The target is a bacterial GST N-terminal domain-containing protein: MLDLYILETCPYSIKVMNYFDEHNISYNKKDITKTENLEKLIKLGGERQVPFLHDTDDDTSMYESDDIIEYVKNKK

The starting binder is an antibody Fv: VH: EVQLVESGAEVKKPGSSVKVSCKASGYTFNDYSIHWVRQAPGQGLEWMGGIIPIIGAAYYAQKFQGRVTITADESTSTAYMELSSLRSEDTAVYYCAREHVRRVGYFDVWGQGTTVTVSS VL: QSALTQPASVSGSLGQSVTISCTGTSSNPDRFNYVSWYQQHPGKAPNLMIYETNRASGVSNRFSGSKSGNTASLTISGLQAEDEADYYCSSLLSETVRVFGGGTKLTVL

The site spans loops and adjoining helices of the target. The heavy chain covers target Pro11 and Tyr12 and the loop from Glu47 to Val50. The light chain meets target Leu7 to Thr9, Ile32 to Leu38, and Arg48.

Residues are numbered sequentially along each chain, not by an antibody scheme. All structures and binding outcomes here are computed, not measured. Each mutant is built on and compared with the current lead, initially the starting design.

## Mutant 1

Heavy-chain Arg103His replaces a residue that salt-bridges target Glu47 and hydrogen-bonds Gln49. Light-chain Tyr34Asp replaces a ring lying against target Ile32, Leu38 and Arg48. The pair is predicted to impair binding severely. No reliable pose emerges, so the loss of either set of contacts is only a possible cause.

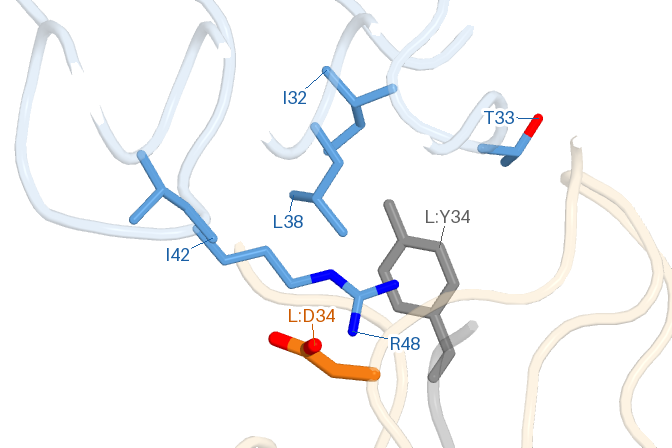
Light-chain Tyr34Asp, with the old side chain gray, the new one orange, and target residues including Ile32, Leu38 and Arg48 blue. In every panel, a dashed line is a polar contact in that particular model; the text follows the consensus of the predictions, so the two can differ.

## Mutant 2

Heavy-chain Ile55Asp and Val104Ile alter residues touching target Pro11 and Leu7, respectively. Light-chain Glu95Asp shortens a side chain that hydrogen-bonds target Glu8 and Thr9. Predicted binding is greatly impaired, and the complex cannot be placed with confidence. A charge beside the proline or a shorter reach toward Thr9 could be responsible.

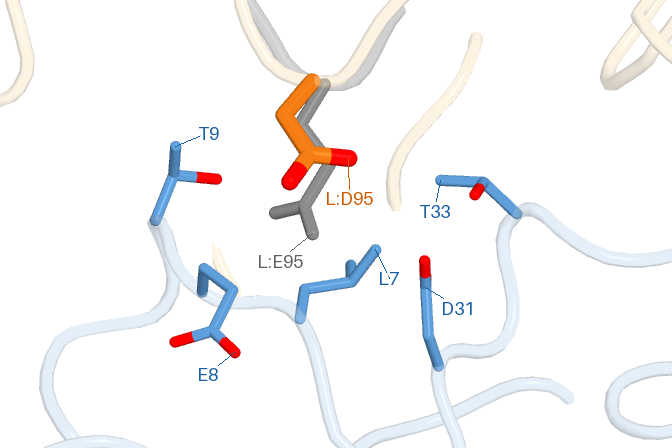
Light-chain Glu95Asp, overlaid on the lead's pose, near target Glu8, Thr9 and Thr33.

## Mutant 3

Heavy-chain Tyr59Ile removes a ring resting on target Thr9, while light-chain Pro29Leu and Phe32His change residues that graze target Thr35. Together they are predicted to impair binding sharply. There is no dependable pose, and the modest original contacts do not explain so large a loss.

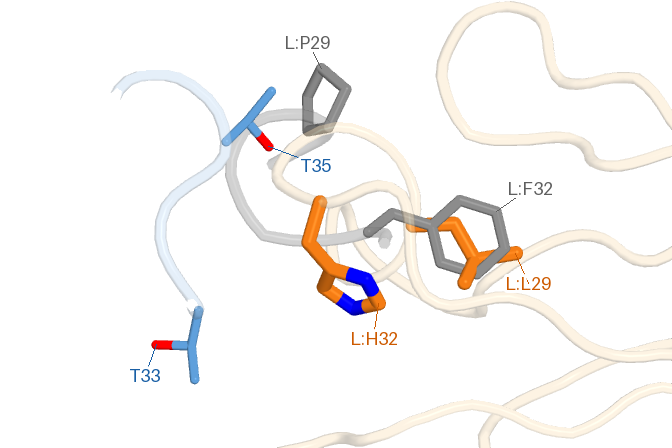
Light-chain Phe32His and Pro29Leu, overlaid on the lead's pose, near target Thr33 and Thr35.

## Mutant 4

Heavy-chain Asp31Asn neutralizes a hydrogen-bond partner of target Tyr12, and light-chain Glu52Asp shortens the acid paired with target Arg48. This mutant is predicted to impair binding. Both interactions survive, although light-chain Arg31 loses contact with target Lys34. The contacts do not show which change is costly.

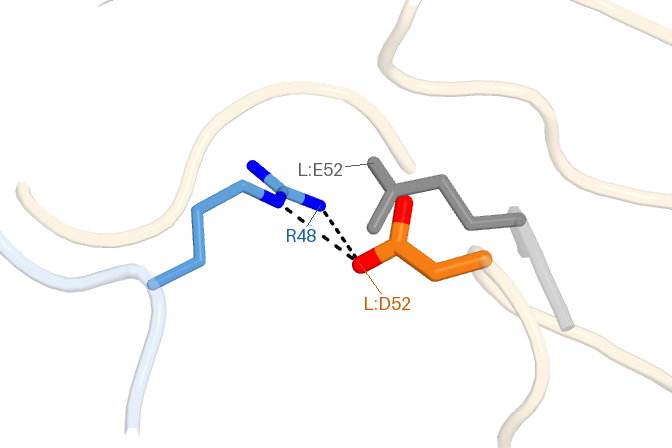
Light-chain Glu52Asp beside target Arg48.

## Mutant 5

The changes are heavy-chain His100Asp and Val104Pro. The histidine has no stable target contact, whereas the valine touches target Leu7 and hydrogen-bonds Arg48 through its backbone. The prediction is impaired binding. The pose shifts, putting the proline against target Pro11 and Tyr12, with the aspartate unengaged. Proline restricts the backbone and lacks an amide hydrogen, so it may reshape the loop.

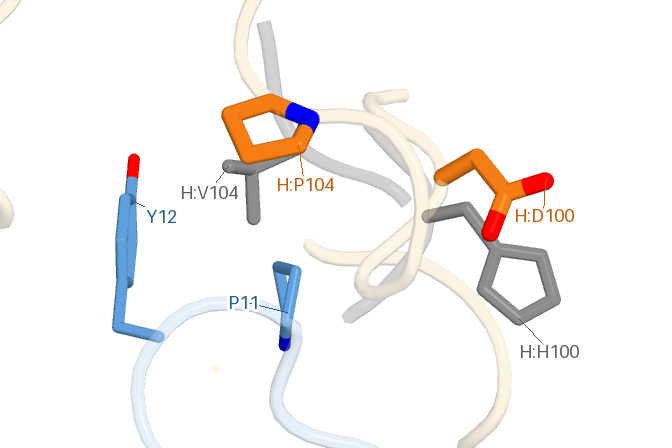
Heavy-chain Val104Pro and His100Asp with target Pro11 and Tyr12, the old binder overlaid on the new pose.

## Mutant 6

Heavy-chain Asp31Tyr puts a ring where an acid hydrogen-bonds target Tyr12, and heavy-chain Val104Asn makes the neighbor of target Leu7 polar. The combination is predicted to impair binding greatly. Without a trustworthy pose, crowding at Tyr12 and a poorer match to Leu7 remain conjectures.

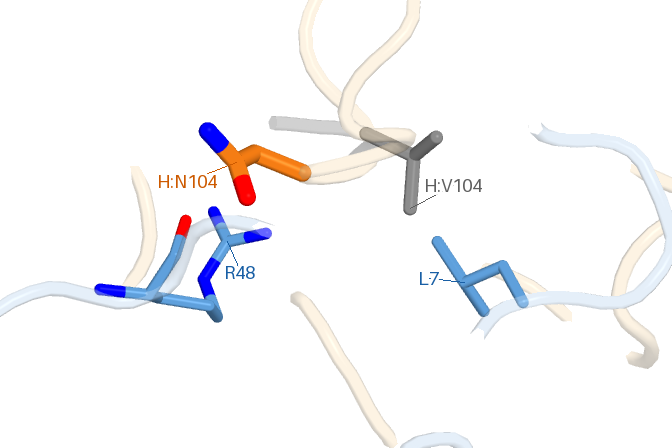
Heavy-chain Val104Asn, overlaid on the lead's pose, near target Leu7 and Arg48.

## Mutant 7

Heavy-chain Asn30Arg changes a residue with no lasting target contact, heavy-chain Val104Ile enlarges the one on target Leu7, and light-chain Asp30Glu lengthens one whose backbone hydrogen-bonds target Thr35. These changes are predicted to improve binding, and all three enter the current lead.

The arginine just brushes target Tyr12, and the isoleucine keeps the valine's contacts. The glutamate lies against target Lys34 and bonds to the Thr35 backbone. Light-chain Glu95 gains packing on target Thr9, while light-chain Arg31 releases target Thr33 and Lys34. No single change can be credited, but Val104Ile now looks an unlikely culprit in mutant 2.

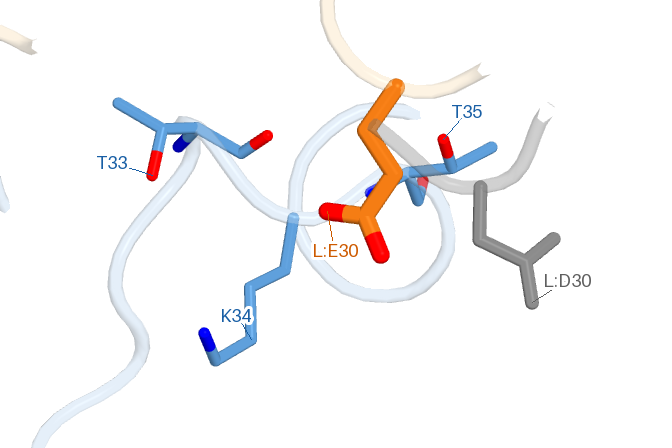
Light-chain Asp30Glu beside target Thr33, Lys34 and Thr35.

## Mutant 8

Heavy-chain Tyr59Arg replaces a ring now only skimming target Thr9, and heavy-chain Arg103Asn replaces the partner of target Glu47 and Gln49. Binding is predicted to be severely impaired. The new arginine finds no steady partner, and the asparagine hydrogen-bonds target Arg48 instead of Gln49. Losing the Glu47 salt bridge is a plausible cause, consistent with mutant 1.

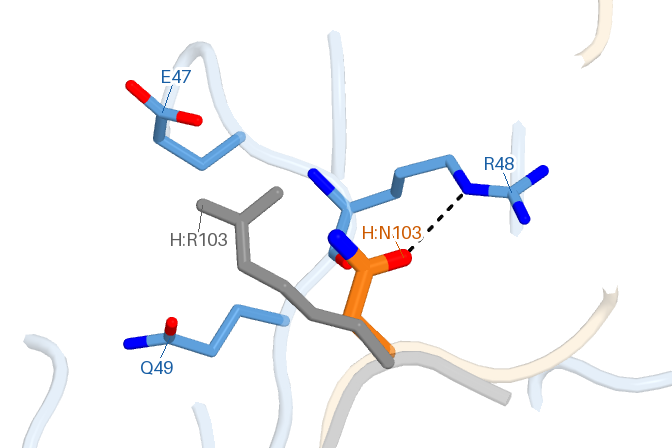
Heavy-chain Arg103Asn with target Glu47, Arg48 and Gln49.

## Mutant 9

Heavy-chain Tyr59Leu changes the same marginal contact with target Thr9. Light-chain Tyr34Thr removes a ring that packs against target Leu38 and Arg48 and hydrogen-bonds the Ile32 backbone. The two are predicted to impair binding. The leucine makes no stable contact, and the threonine touches and hydrogen-bonds only target Arg48. New backbone hydrogen bonds appear elsewhere, but may not make up for the ring's broad surface.

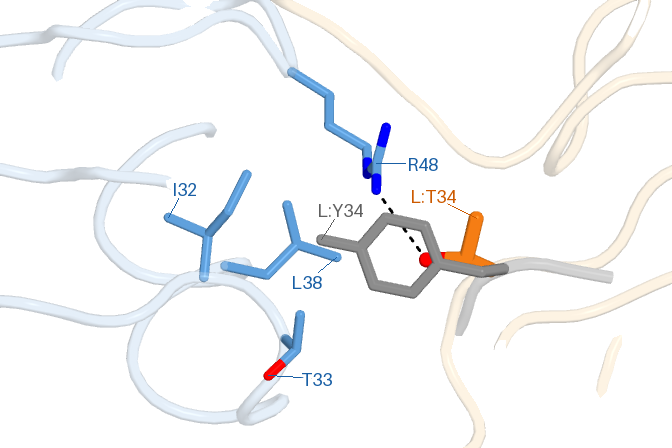
Light-chain Tyr34Thr among target Ile32, Leu38 and Arg48.

## Mutant 10

Light-chain Glu30Leu replaces the acid contacting target Lys34 and Thr35, and light-chain Glu52Asp shortens the salt-bridge partner of target Arg48. Predicted binding improves, making this the current lead. The leucine rests on target Thr33, the aspartate keeps the salt bridge, and heavy-chain Arg103 gains a backbone hydrogen bond to target Arg48. Leucine may suit the threonine's methyl group, but neither change is isolated. Glu52Asp also appears in mutant 4, so its company seems to matter.

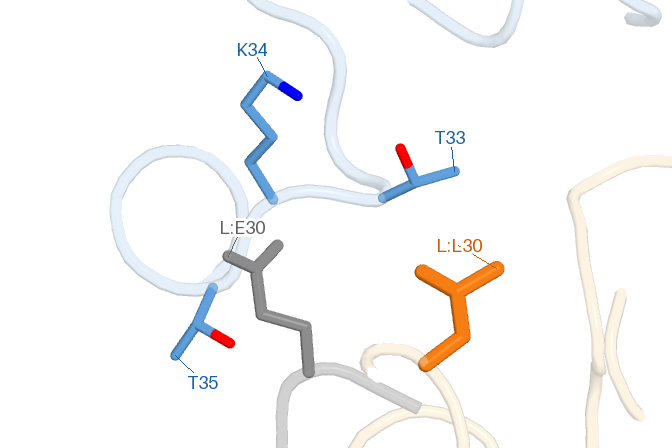
Light-chain Glu30Leu beside target Thr33, Lys34 and Thr35.

## Mutant 11

In the light chain, Leu30Glu replaces the contact with target Thr33, Tyr34Phe removes the hydroxyl bonded to target Ile32, and Glu95Gln neutralizes a charge near target Asp31. Predicted binding is essentially unchanged, and the current lead stays.

The glutamate salt-bridges target Lys34, and the phenylalanine packs against target Ile32, Thr33 and Arg48. The glutamine hydrogen-bonds target Asp31 and keeps the bonds to the Glu8 and Thr9 backbone, but loses the Thr9 side chain. Gains and losses may cancel.

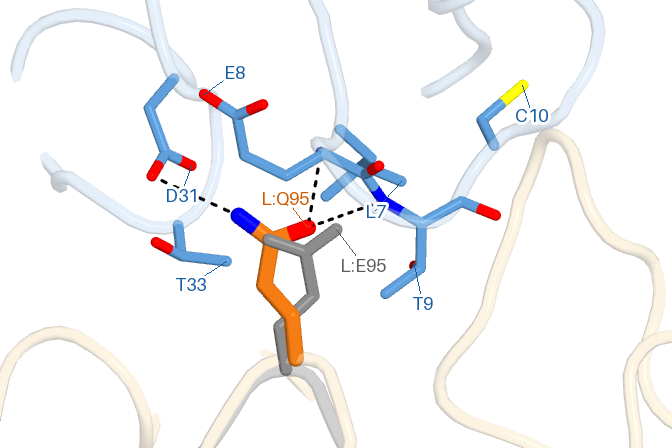
Light-chain Glu95Gln with target Glu8, Thr9, Asp31 and Thr33.

## Mutant 12

Light-chain Arg31Leu changes a residue now free of steady contacts. It comes with light-chain Tyr34Phe and Asp52Glu, both at residues touching target Arg48. The set is predicted to leave binding about the same and is not kept. The leucine stays unengaged, the salt bridge persists, and the ring still meets target Leu38 and Arg48. The hydroxyl's bond to target Ile32 appears dispensable.

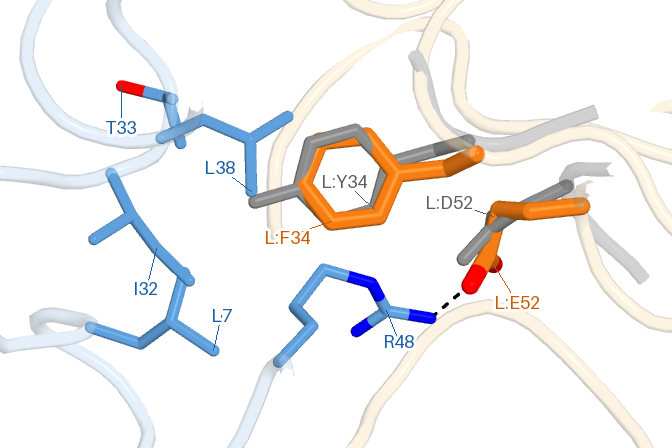
Light-chain Tyr34Phe and Asp52Glu near target Ile32, Leu38 and Arg48.

## Mutant 13

Heavy-chain Gly56Asp adds an acid at a position with no stable target contact, and light-chain Leu30Glu replaces the leucine on target Thr33. Little changes in predicted binding, so the current lead stands. The aspartate finds no partner, while the glutamate contacts target Lys34 and Thr35. This position seems to accept either side chain, which cautions against crediting leucine alone for mutant 10.

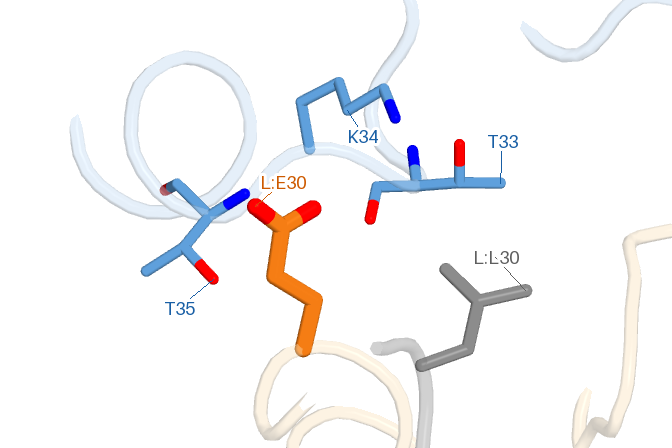
Light-chain Leu30Glu beside target Thr33, Lys34 and Thr35.

## Mutant 14

Heavy-chain Ile54Leu reshapes a side chain on target Pro11, and light-chain Tyr34Phe alters the residue contacting target Ile32, Leu38 and Arg48. The pair is predicted to improve binding, and both changes are carried forward.

The leucine reaches target Tyr12 as well as Pro11, and the phenylalanine lies against target Ile32 and Arg48. Heavy-chain Arg102 loses its salt bridge to target Glu64. Since earlier mutants containing Tyr34Phe are neutral, the leucine's wider packing may contribute, though it is not tested alone.

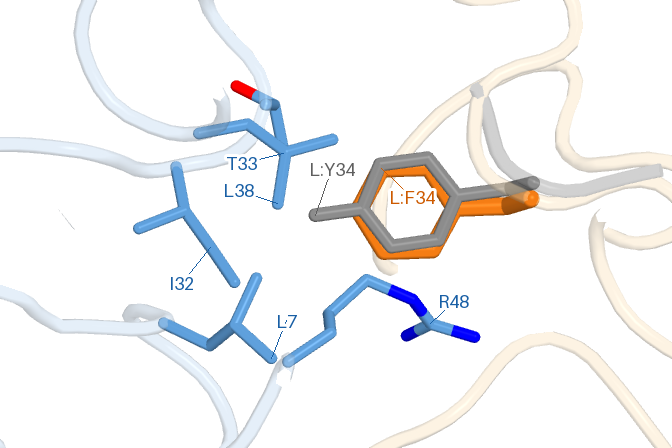
Light-chain Tyr34Phe among target Ile32, Leu38 and Arg48.

## Mutant 15

Heavy-chain Leu54Phe enlarges the residue on target Pro11 and Tyr12, and light-chain Arg31Tyr changes an unengaged one. Binding is predicted to stay much the same, and neither change is adopted. The phenylalanine has the same partners as the leucine, and the tyrosine has no steady ones. The extra bulk apparently adds little.

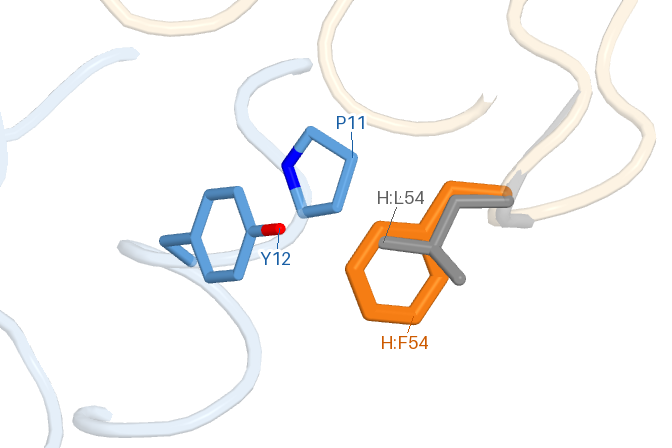
Heavy-chain Leu54Phe against target Pro11 and Tyr12.

## The resulting design

Mutant 14 is the best overall, with a confidently modelled interface and greatly improved predicted binding over the start. It carries heavy-chain Asn30Arg, Ile54Leu and Val104Ile, with light-chain Asp30Leu, Tyr34Phe and Glu52Asp.

Its sequence is: VH: EVQLVESGAEVKKPGSSVKVSCKASGYTFRDYSIHWVRQAPGQGLEWMGGIIPLIGAAYYAQKFQGRVTITADESTSTAYMELSSLRSEDTAVYYCAREHVRRIGYFDVWGQGTTVTVSS VL: QSALTQPASVSGSLGQSVTISCTGTSSNPLRFNFVSWYQQHPGKAPNLMIYDTNRASGVSNRFSGSKSGNTASLTISGLQAEDEADYYCSSLLSETVRVFGGGTKLTVL

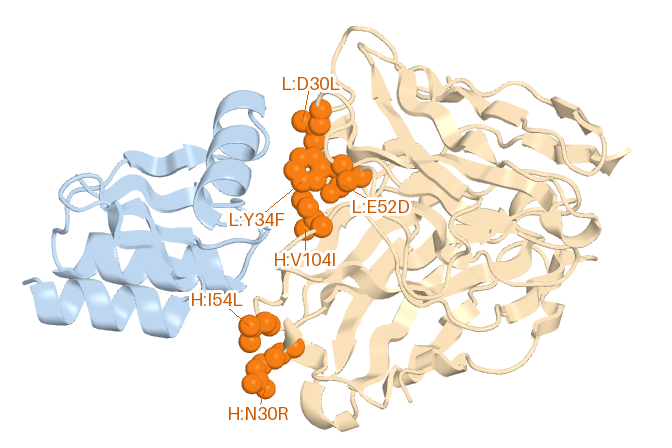
The whole final complex, with the target pale blue, the binder pale orange, and side chains that differ from the start as orange spheres.

## What the target wants

Because every mutant combines changes, preferences at single positions are inferences. The predictions favor hydrophobic cover around target Pro11 and Tyr12 from heavy-chain Ile52, Leu54 (or Phe), Ile55 and Val101, with heavy-chain Asp31 hydrogen-bonding the tyrosine. Along the target's Glu47 to Val50 loop, they favor heavy-chain Arg102 pairing backbones with Val50 and heavy-chain Arg103 bridging to Glu47. Valine or isoleucine at heavy-chain 104 suits target Leu7.

In the light chain, the predictions favor an aromatic ring at 34 and an acid of either length at 52, both against target Arg48. Light-chain Asn33 holds target Thr35, and glutamate or glutamine at light-chain 95 reaches the backbone of target Glu8 and Thr9. Light-chain 30 and 31 are more permissive.

The changes to avoid, judging by the combinations predicted to impair binding, are replacing heavy-chain Arg103, putting proline or asparagine at heavy-chain 104, and trading the light-chain 34 ring for a small polar residue. A charge at heavy-chain 55 and a shorter acid at light-chain 95 are also suspect. Heavy-chain Tyr59 is safest kept: despite its slight contact, every mutant that replaces it is predicted to impair binding.